Replacements in a nanobody modelled against a Gemmatimonadota cytochrome c

The target is cytochrome c from a Gemmatimonadota bacterium, possibly a single domain of the protein.

Target sequence: MAPIQSVAQEQEEEVPPAIEYRQSVMSAIAANRALLNAVIDDEVPYRNHLLAHAVSLNRLAVLAADIFPAGSGGDASRAKDEIWEDVEEFKAGLTAFQDASSELLESVYTGDLTAIQDAVGSVGSTCGGCHRPFRKPAN

Starting nanobody, numbered sequentially along the chain: EVQLVESGGGLVQPGGSLRLSCAASGGTGPIYNMGWFRQAPGKEREFVAAIHLPYGITAYADSVKGRFTISADNSKNTAYLQMNSLKPEDTAVYYCAKIENVDNYDWGQGTLVTVSS

A model of the two together, with the target as the first chain:
């Protein structure tokens, strides 16, 4: 009989709090983007929520710059070591995300739905542009 | 219900400055988003600047970034637009807006800004 591997329950503290916090911030960003997409794709009738979602994303983008301190990588993290090795490229990716979130907020204030849709797409592009070089594959 | 009263418009030379004010009254509940729009002759109304309260998050049209500053005094329900380095292209009627959401704006009556030699 192959040895039964201990269940991860014995290792409940495998994810350091700093990494768990970062994962939660990234999950909040992903959820906020999902809300924006559902509204602009007319999957739900809540266009009157667009401004709230754009503001929330803007505030979350401010947090993104703080949540990658040195030493917060490792096996429990999906963050690649390149974040702390290619610092200027990583900072440029964060800046692109912050700038795209600001352009989205501006577009919502204009009331131009085409501009809003384009801006939501631009935010999505910055997520991929940062995740491909700096995030480990799932699992 | 909400009343928006703009003030501070006028005639100014290129390179000059003006400060617009917008006082909001008569509405119910807090005002979270206020902004400025402008309409030049023969053109559609366009976005200039907005501020989200209480966090003070600002947004600006590209044509005014670096020259205009929006601010607010939340205790007075008043938004301000400081306009510096004014250009003839800034000539327009400036409208204050209370922005509830993308399709729900309350507008002031407008104040004329003329930038001319």
């Amino acid at each position: 009989m192959a040895p039964i591997q201990s269940v991860a329950q014995e290792q409940e503290e495998e994810v350091p709090p700093a990494i768990e916090y970062r994962q939660s911030v990234m999950s909040a960003i992903a959820a906020n983007r999902a809300l924006l997409n559902a509204v602009i794709d007319d999957e739900v009738p809540y266009r009157n929520h667009l401004l709230a979602h754009a503001v929330s994303l803007n505030r979350l983008a401010v947090l993104a710059a703080d949540i990658f301190p040195a030493g917060s990588g490792g096996d429990a993290s999906r963050a690649k070591d390149e974040i702390w090795e290619d610092v200027e490229e990583f900072k440029a990716g964060l800046t692109a995300f912050q700038d795209a979130s600001s352009e989205l907020l501006e577009s919502v204030y204009t009331g131009d739905l085409t501009a809003i849709q384009d801006a939501v797409g631009s935010v999505g592009s910055t997520c991929g542009g940062c995740h491909r070089p700096f995030r480990k594959p799932a699992n | 219900e909400v009343q928006l009263v703009e003030s501070g418009g006028g005639l100014v030379q290129p390179g000059g400055s003006l400060r617009l004010s917008c006082a909001a009254s008569g509405g119910t509940g807090p005002i979270y988003n206020m902004g400025w729009f402008r309409q030049a002759p023969g053109k559609e109304r366009e976005f200039v600047a907005a501020i989200h309260l209480p966090y003070g998050i600002t947004a600006y049209a590209d044509s005014v970034k670096g020259r205009f500053t929006i601010s607010a005094d939340n205790s007075k329900n008043t938004a301000y637009l400081q306009m510096n380095s004014l250009k003839p292209e800034d000539t327009a009627v400036y409208y204050c807006a209370k922005i509830e959401n993308v399709d729900n704006y309350d507008w002031g009556q407008g104040t004329l800004v003329t930038v001319s030699s």

All structures and binding effects described here come from computation, and none has been measured.

Round 1. Val102Ser, in the binder's CDR3, is predicted to leave binding about the same. Valine rests against Gly111 in a target loop, whereas the small, polar serine touches target Asn48 and hydrogen-bonds to the backbone of target Leu51. Binder Asp103 also reaches Asn48, but binder Asn33 loses its contact with Leu51. The gains and losses may simply cancel, and the starting sequence remains the working design.

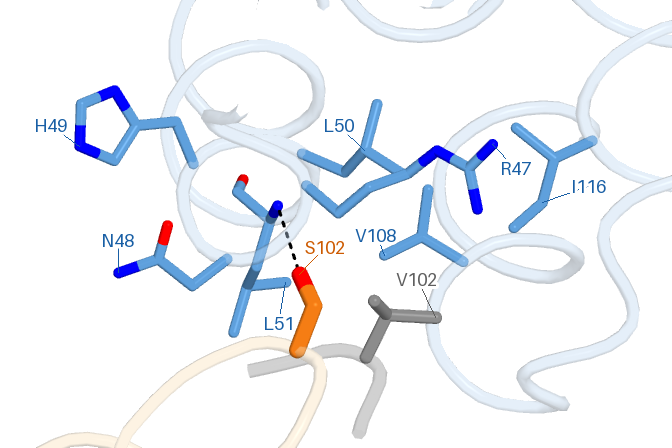
Val102Ser near target Asn48 and Leu51, with the old side chain in gray, the new one in orange and target residues in blue. Dashes in these pictures mark polar contacts in a single prediction; the text counts only contacts that most of the models share.

Round 2. With Tyr105Phe in CDR3, the nanobody is less likely to bind, by the model. The binder's tyrosine forms a hydrogen bond to the backbone of target Tyr109, and phenylalanine keeps the ring while dropping the hydroxyl. The variant cannot be placed reliably on the target, so its contacts are unknown, but the loss of a hydrogen-bond donor is a plausible cause. Tyr105 stays in the working design.

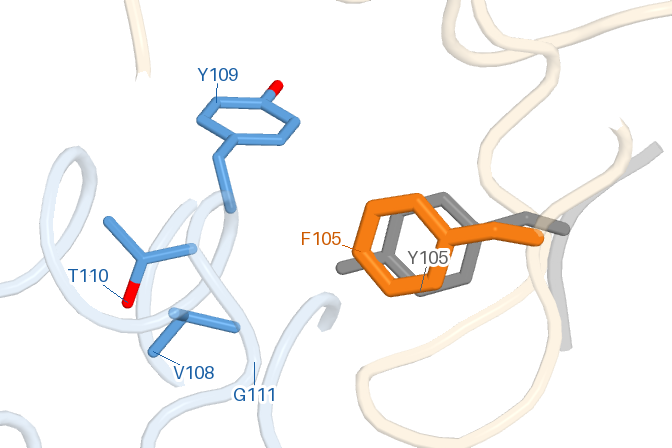
Tyr105Phe beside target Val108 to Gly111.

Round 3. Asn33Trp, Ile57Glu and Ile99Trp together are predicted to diminish binding. In the working design, CDR1 residue Asn33 touches target Leu51 and hydrogen-bonds to target Tyr109, and CDR3 residue Ile99 lies against that same tyrosine. Ile57, in CDR2, contacts target Arg59 and Leu105. Tryptophans could crowd Tyr109, and glutamate puts a charge near a leucine, but no dependable complex emerges and the effects cannot be separated. None is kept.

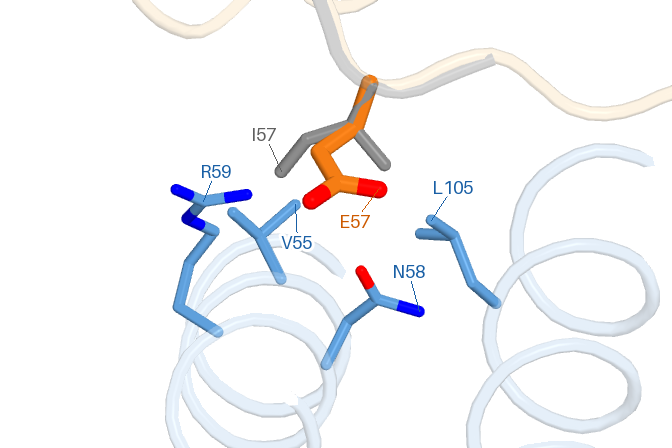
Ile57Glu near target Arg59 and Leu105, with the variant overlaid on the earlier design's pose.

Round 4. The CDR2 replacement Ala50Ser makes binding less likely, by the model. The binder's alanine sits against target Tyr109, and the position of the serine variant on the target is uncertain. A hydroxyl is costly to bury without a partner, which may explain why a methyl group does better beside this aromatic side chain. Ala50 is retained.

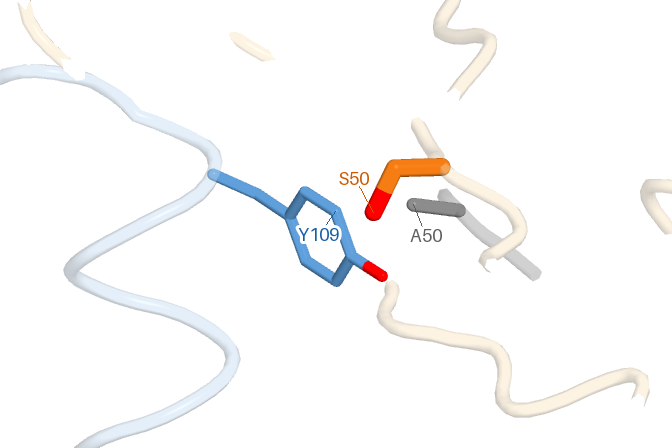
Ala50Ser next to target Tyr109.

Round 5. Ala59Ile, also in CDR2, is predicted to boost binding. Alanine touches target Glu106 and Tyr109, and the larger isoleucine keeps those contacts while extending to Ser102 and Leu105 on the same target helix. Binder Tyr55 also comes to rest on target Val55. Fuller nonpolar coverage of the helical surface is the likely benefit, and this variant becomes the working design.

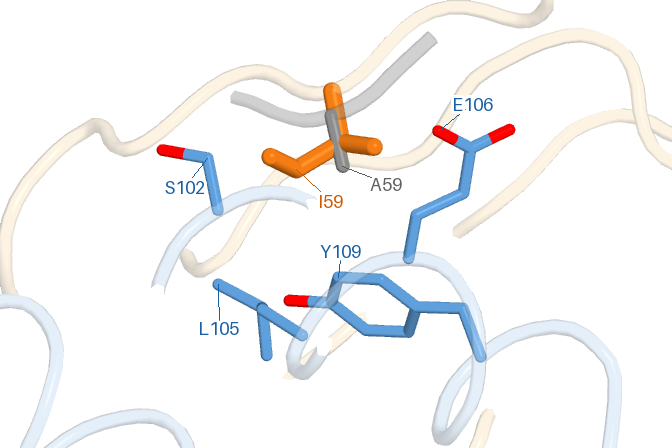
Ala59Ile with target Ser102, Leu105, Glu106 and Tyr109.

Round 6. The combination of Tyr55Phe, Ile57Met and Ile99Tyr is much less likely to bind, by the model. Before the change, the binder's CDR2 residue Tyr55 lies on target Val55 and Arg59, its Ile57 on target Asn58 and Arg59, and its Ile99 on target Tyr109. The replacements remove a hydroxyl, make a side chain more flexible and add a ring beside Tyr109. With no trustworthy pose, the loss cannot be traced to any one of them, and the set is discarded.

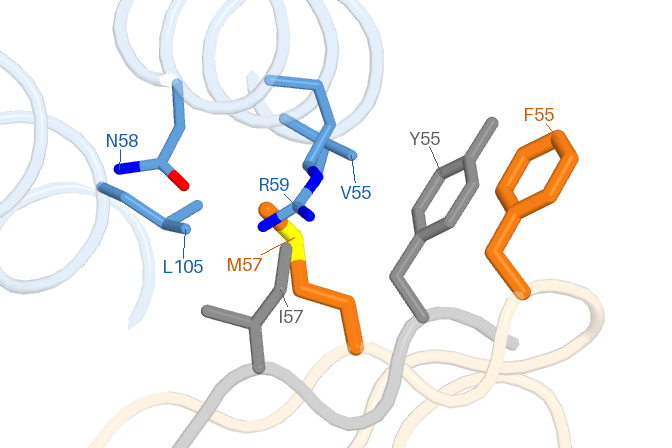
Tyr55Phe and Ile57Met near target Val55, Asn58, Arg59 and Leu105.

Round 7. For Tyr105Arg, the prediction is a boost in binding. The binder's tyrosine hydrogen-bonds to the backbone of target Tyr109, while arginine bonds to the backbone of both Val108 and Tyr109. These residues lie at the end of a helix, where carbonyl oxygens are often free to accept hydrogen bonds from a guanidinium group. Together with round 2, this suggests that donating hydrogen bonds matters more here than having a ring. Arg105 joins Ile59 in the working design.

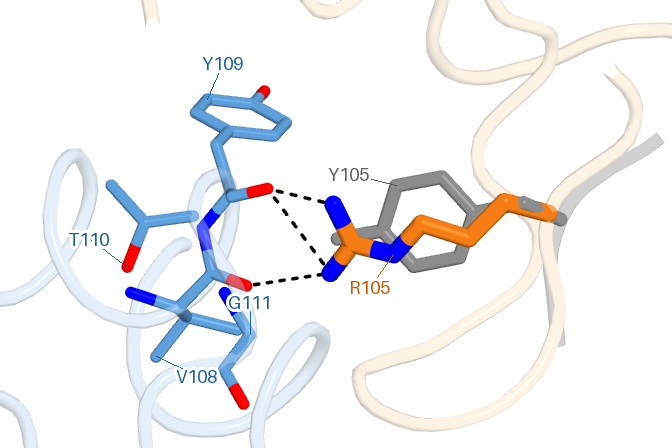
Tyr105Arg alongside target Val108, Tyr109, Thr110 and Gly111.

Round 8. Asn101Thr in CDR3 brings no appreciable change in predicted binding. Both the binder's asparagine and the threonine that replaces it touch target Asn48. Either small polar side chain appears adequate for this contact, and the working design keeps Asn101.

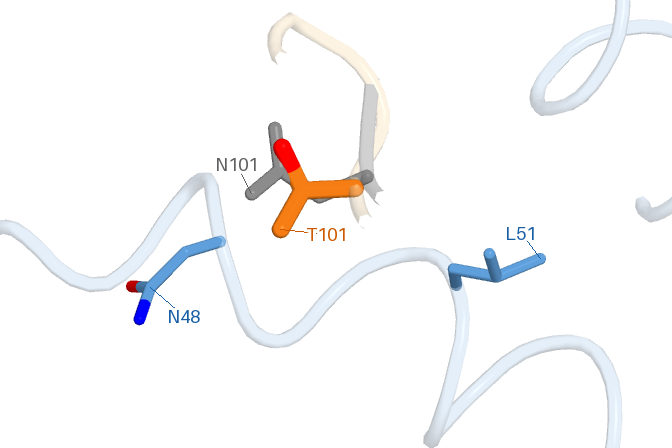
Asn101Thr near target Asn48 and Leu51.

Round 9. His52Val, Tyr55Trp and Ile57Glu, all in CDR2, are predicted to diminish binding sharply. Binder His52 and Tyr55 both rest on target Val55, and Tyr55 and Ile57 both meet target Arg59, so the replacements reshape one patch all at once. Glutamate could in principle pair with that arginine, but the model finds no convincing arrangement in which to check this. The individual effects remain unknown, and the working design is unchanged.

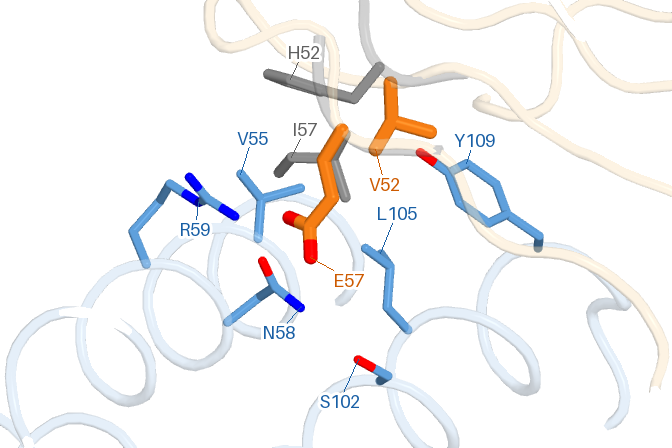
His52Val and Ile57Glu, superimposed on the earlier design's pose, with target residues including Val55, Asn58 and Arg59.

Round 10. A variant carrying Tyr55Asp, Ile57Met and Arg105Leu is far less likely to bind, by the model. Aspartate removes the ring that covers target Val55 and Arg59, and methionine alters the side chain beside target Asn58. Leucine cannot make the hydrogen bonds that arginine offers to the target backbone at Val108 and Tyr109. Losing the ring or the donor could be costly, although the complex is too uncertain to show which matters. The replacements are dropped.

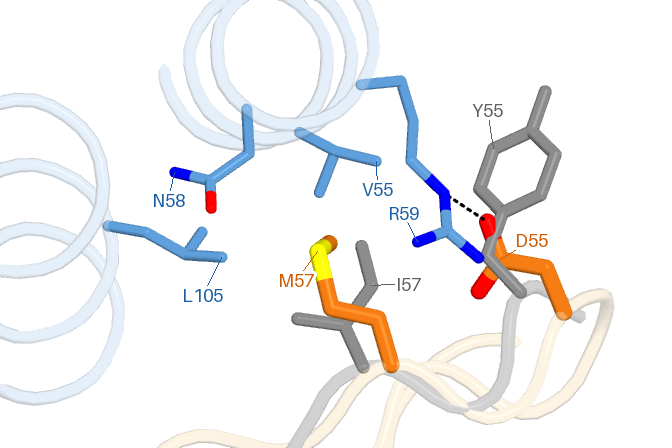
Tyr55Asp and Ile57Met beside target Val55, Asn58, Arg59 and Leu105.

Round 11. Asn33Thr, in CDR1, is predicted to diminish binding greatly. Threonine still touches target Tyr109, but it loses both the hydrogen bond to that residue and the contact with target Leu51. Binder Ile57 also slips away from target Asn58. The reach and geometry of the asparagine amide seem to matter, since another small polar residue cannot stand in for it. Asn33 stays.

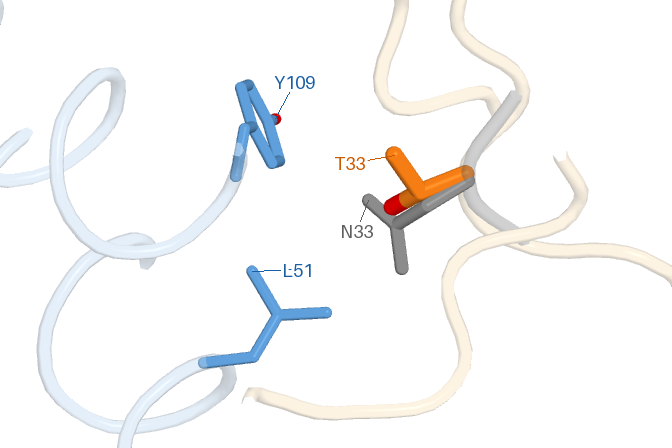
Asn33Thr with target Leu51 and Tyr109.

Round 12. Combining His52Ile, Ile57Trp and Asn101Leu makes binding much less likely, by the model. The original binder residues contact the target at Val55, at Asn58 and Arg59, and at Asn48, respectively. The new side chains make the surface bulkier or less polar, which may fit poorly against these largely polar partners. That remains conjecture because the variant has no reliable pose, and it is not carried forward.

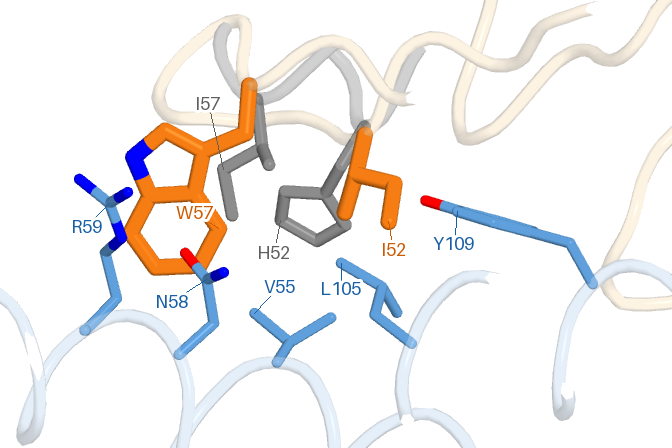
His52Ile and Ile57Trp near target Val55, Asn58 and Arg59, with the variant placed on the earlier design's pose.

Round 13. Ile99Leu in CDR3 is predicted to diminish binding. Leucine touches target Tyr109 as isoleucine does, so the visible differences lie elsewhere. Binder Phe37 gains a contact with target Thr110 and binder Asp103 with target Arg47, while binder Ile57 and Ile59 lose target Asn58 and Ser102, respectively. The different branching may shift how the nanobody sits, at the expense of CDR2. The working design keeps Ile99.

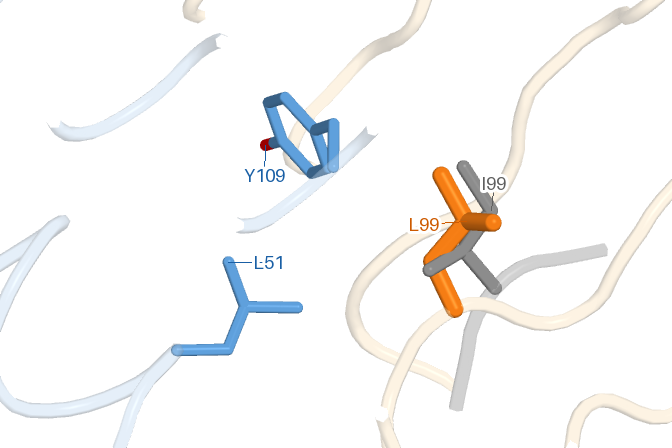
Ile99Leu near target Leu51 and Tyr109.

Round 14. By the model, Ile59Glu leaves the nanobody far less likely to bind. The binder's glutamate forms a salt bridge with target Arg59 and still touches Tyr109, but it gives up the contacts with target Ser102, Leu105 and Glu106. The new ion pair apparently cannot offset placing a negative charge at a site that faces a leucine and another glutamate. Ile59 is retained.

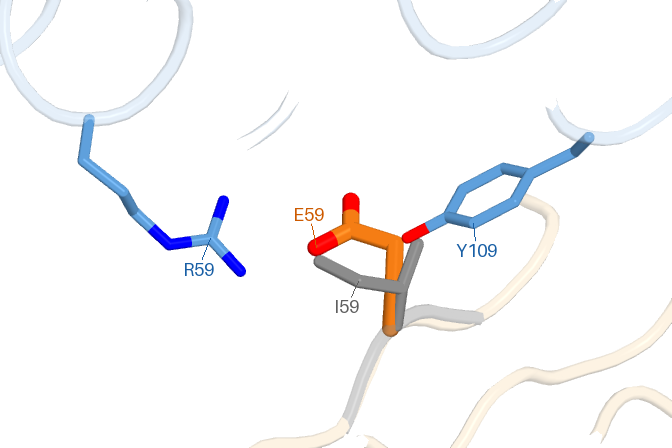
Ile59Glu with target Arg59 and Tyr109, with the old binder overlaid on the new pose.

Round 15. Together, Ile57Ser, Asn101Gln and Asp103Glu are predicted to diminish binding. Binder Ser57 keeps target Arg59 but no longer reaches Asn58, and binder Gln101 preserves the contact with target Asn48. In CDR3, Asp103 has a salt bridge to target Arg47, whereas the longer Glu103 only grazes target Leu113. Binder Phe47 also loses target Thr110, and binder Val102 loses Arg47. The thinner packing and the missing salt bridge could both contribute, and the set is not adopted.

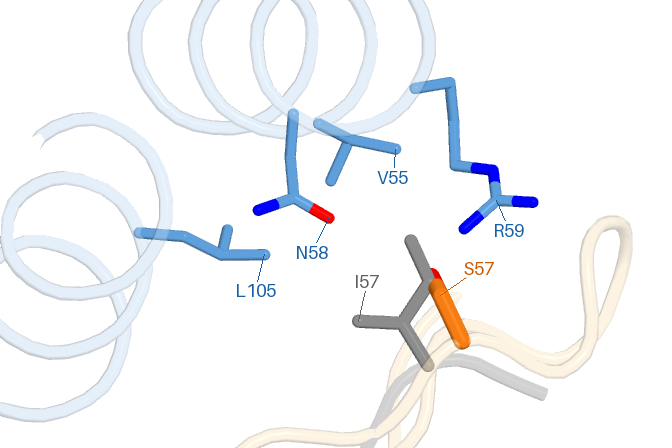
Ile57Ser near target Val55, Asn58, Arg59 and Leu105.

Round 16. Pro54Val, Ile57Met and Ile59Ala, all in CDR2, are predicted to boost binding. Binder residue 54 has no lasting target contact as either proline or valine. Met57 keeps target Asn58 and Arg59 and adds Val55 and Leu105, while Ala59 withdraws to target Glu106 and Tyr109. Framework residue Lys65 regains the salt bridge to target Glu103 seen in the starting design.

The smaller alanine may leave room for methionine to take over at Leu105. This would fit rounds 6 and 10, where Met57 sits beside Ile59 in variants that fare poorly, although those carry other replacements too. No single change can be credited, and all three enter the working design.

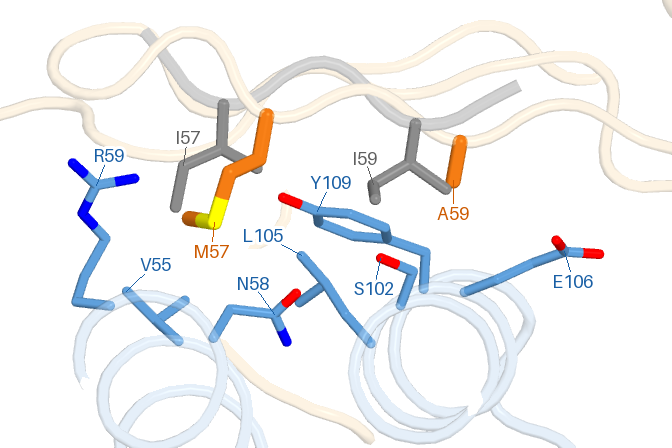
Ile57Met and Ile59Ala with target residues including Val55, Asn58, Arg59, Leu105 and Tyr109.

Round 17. A large drop in binding is predicted for Tyr55Arg. The binder's tyrosine covers target Val55 and Arg59, whereas arginine leaves the valine and brings its positive charge close to that of Arg59. The salt bridge between binder Lys65 and target Glu103 also disappears. Repulsion and lost packing are the likely causes, and Tyr55 stays.

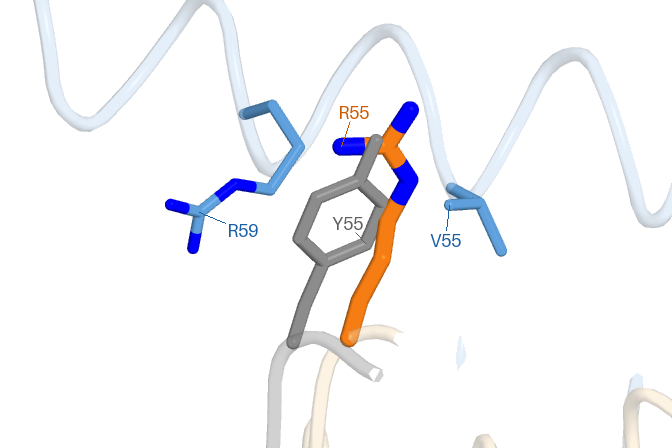
Tyr55Arg with target Val55 and Arg59.

Round 18. With Tyr32Glu in CDR1, the nanobody is about as likely to bind as before, by the model. Neither side chain makes a persistent contact with the target. The salt bridge from binder Lys65 to target Glu103 is again lost, which suggests that it contributes little on its own. The working design keeps Tyr32.

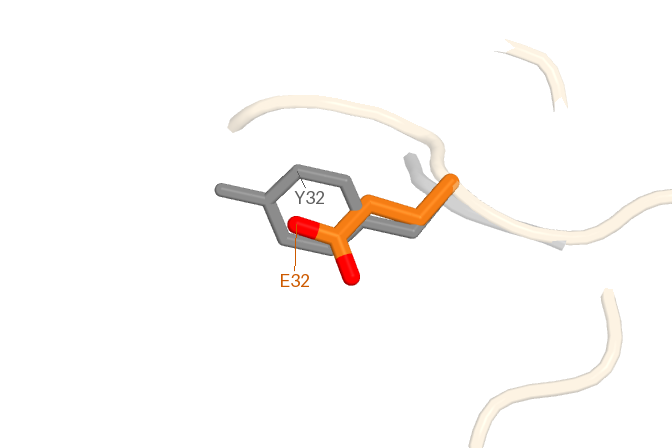
Tyr32Glu, with no target residue near enough to be drawn.

The best design overall is the one from round 16. It differs from the start by Pro54Val, Ile57Met and Tyr105Arg, with position 59 back at alanine. By the model, it is far more likely to bind than the starting nanobody, and its interface is predicted with confidence.

Final sequence: EVQLVESGGGLVQPGGSLRLSCAASGGTGPIYNMGWFRQAPGKEREFVAAIHLVYGMTAYADSVKGRFTISADNSKNTAYLQMNSLKPEDTAVYYCAKIENVDNRDWGQGTLVTVSS

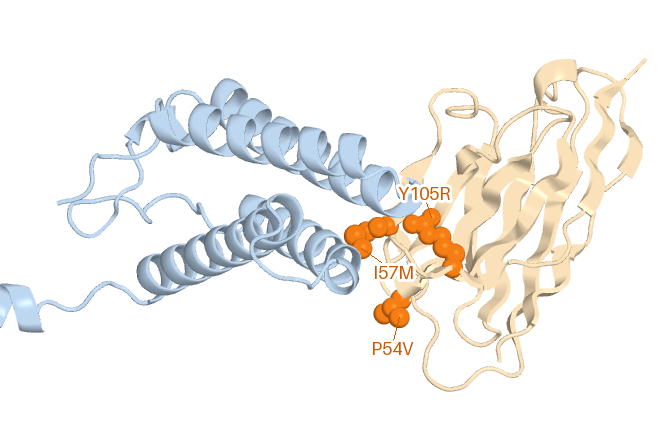
The final complex, with the target in pale blue, the binder in pale orange and side chains that differ from the start as orange spheres.

The predictions favor a binder that fits closely around target Tyr109. Binder Phe47, Ala50, Ala59 and Ile99 supply nonpolar contacts there, and Asn33 adds a hydrogen bond while touching target Leu51. Even conservative replacements at binder positions 33, 50 and 99 lower predicted binding. At binder position 105, the model prefers a long hydrogen-bond donor, with arginine reaching the target backbone at Val108 and Tyr109.

Across target Val55, Asn58, Arg59 and Leu105, the predictions favor uncharged packing from CDR2: His52 and Tyr55, with either Ile57 and Ile59 or, in the best design, Met57 and Ala59 alongside Val54. The best design also keeps binder Asp103 paired with target Arg47, though that pair is never tested alone. Binder positions 32, 101 and 102 tolerate the single replacements tried. The changes to avoid, by the model, are a positive charge at binder position 55, a negative charge at 59, and the loss of hydrogen bonding at 33 or 105.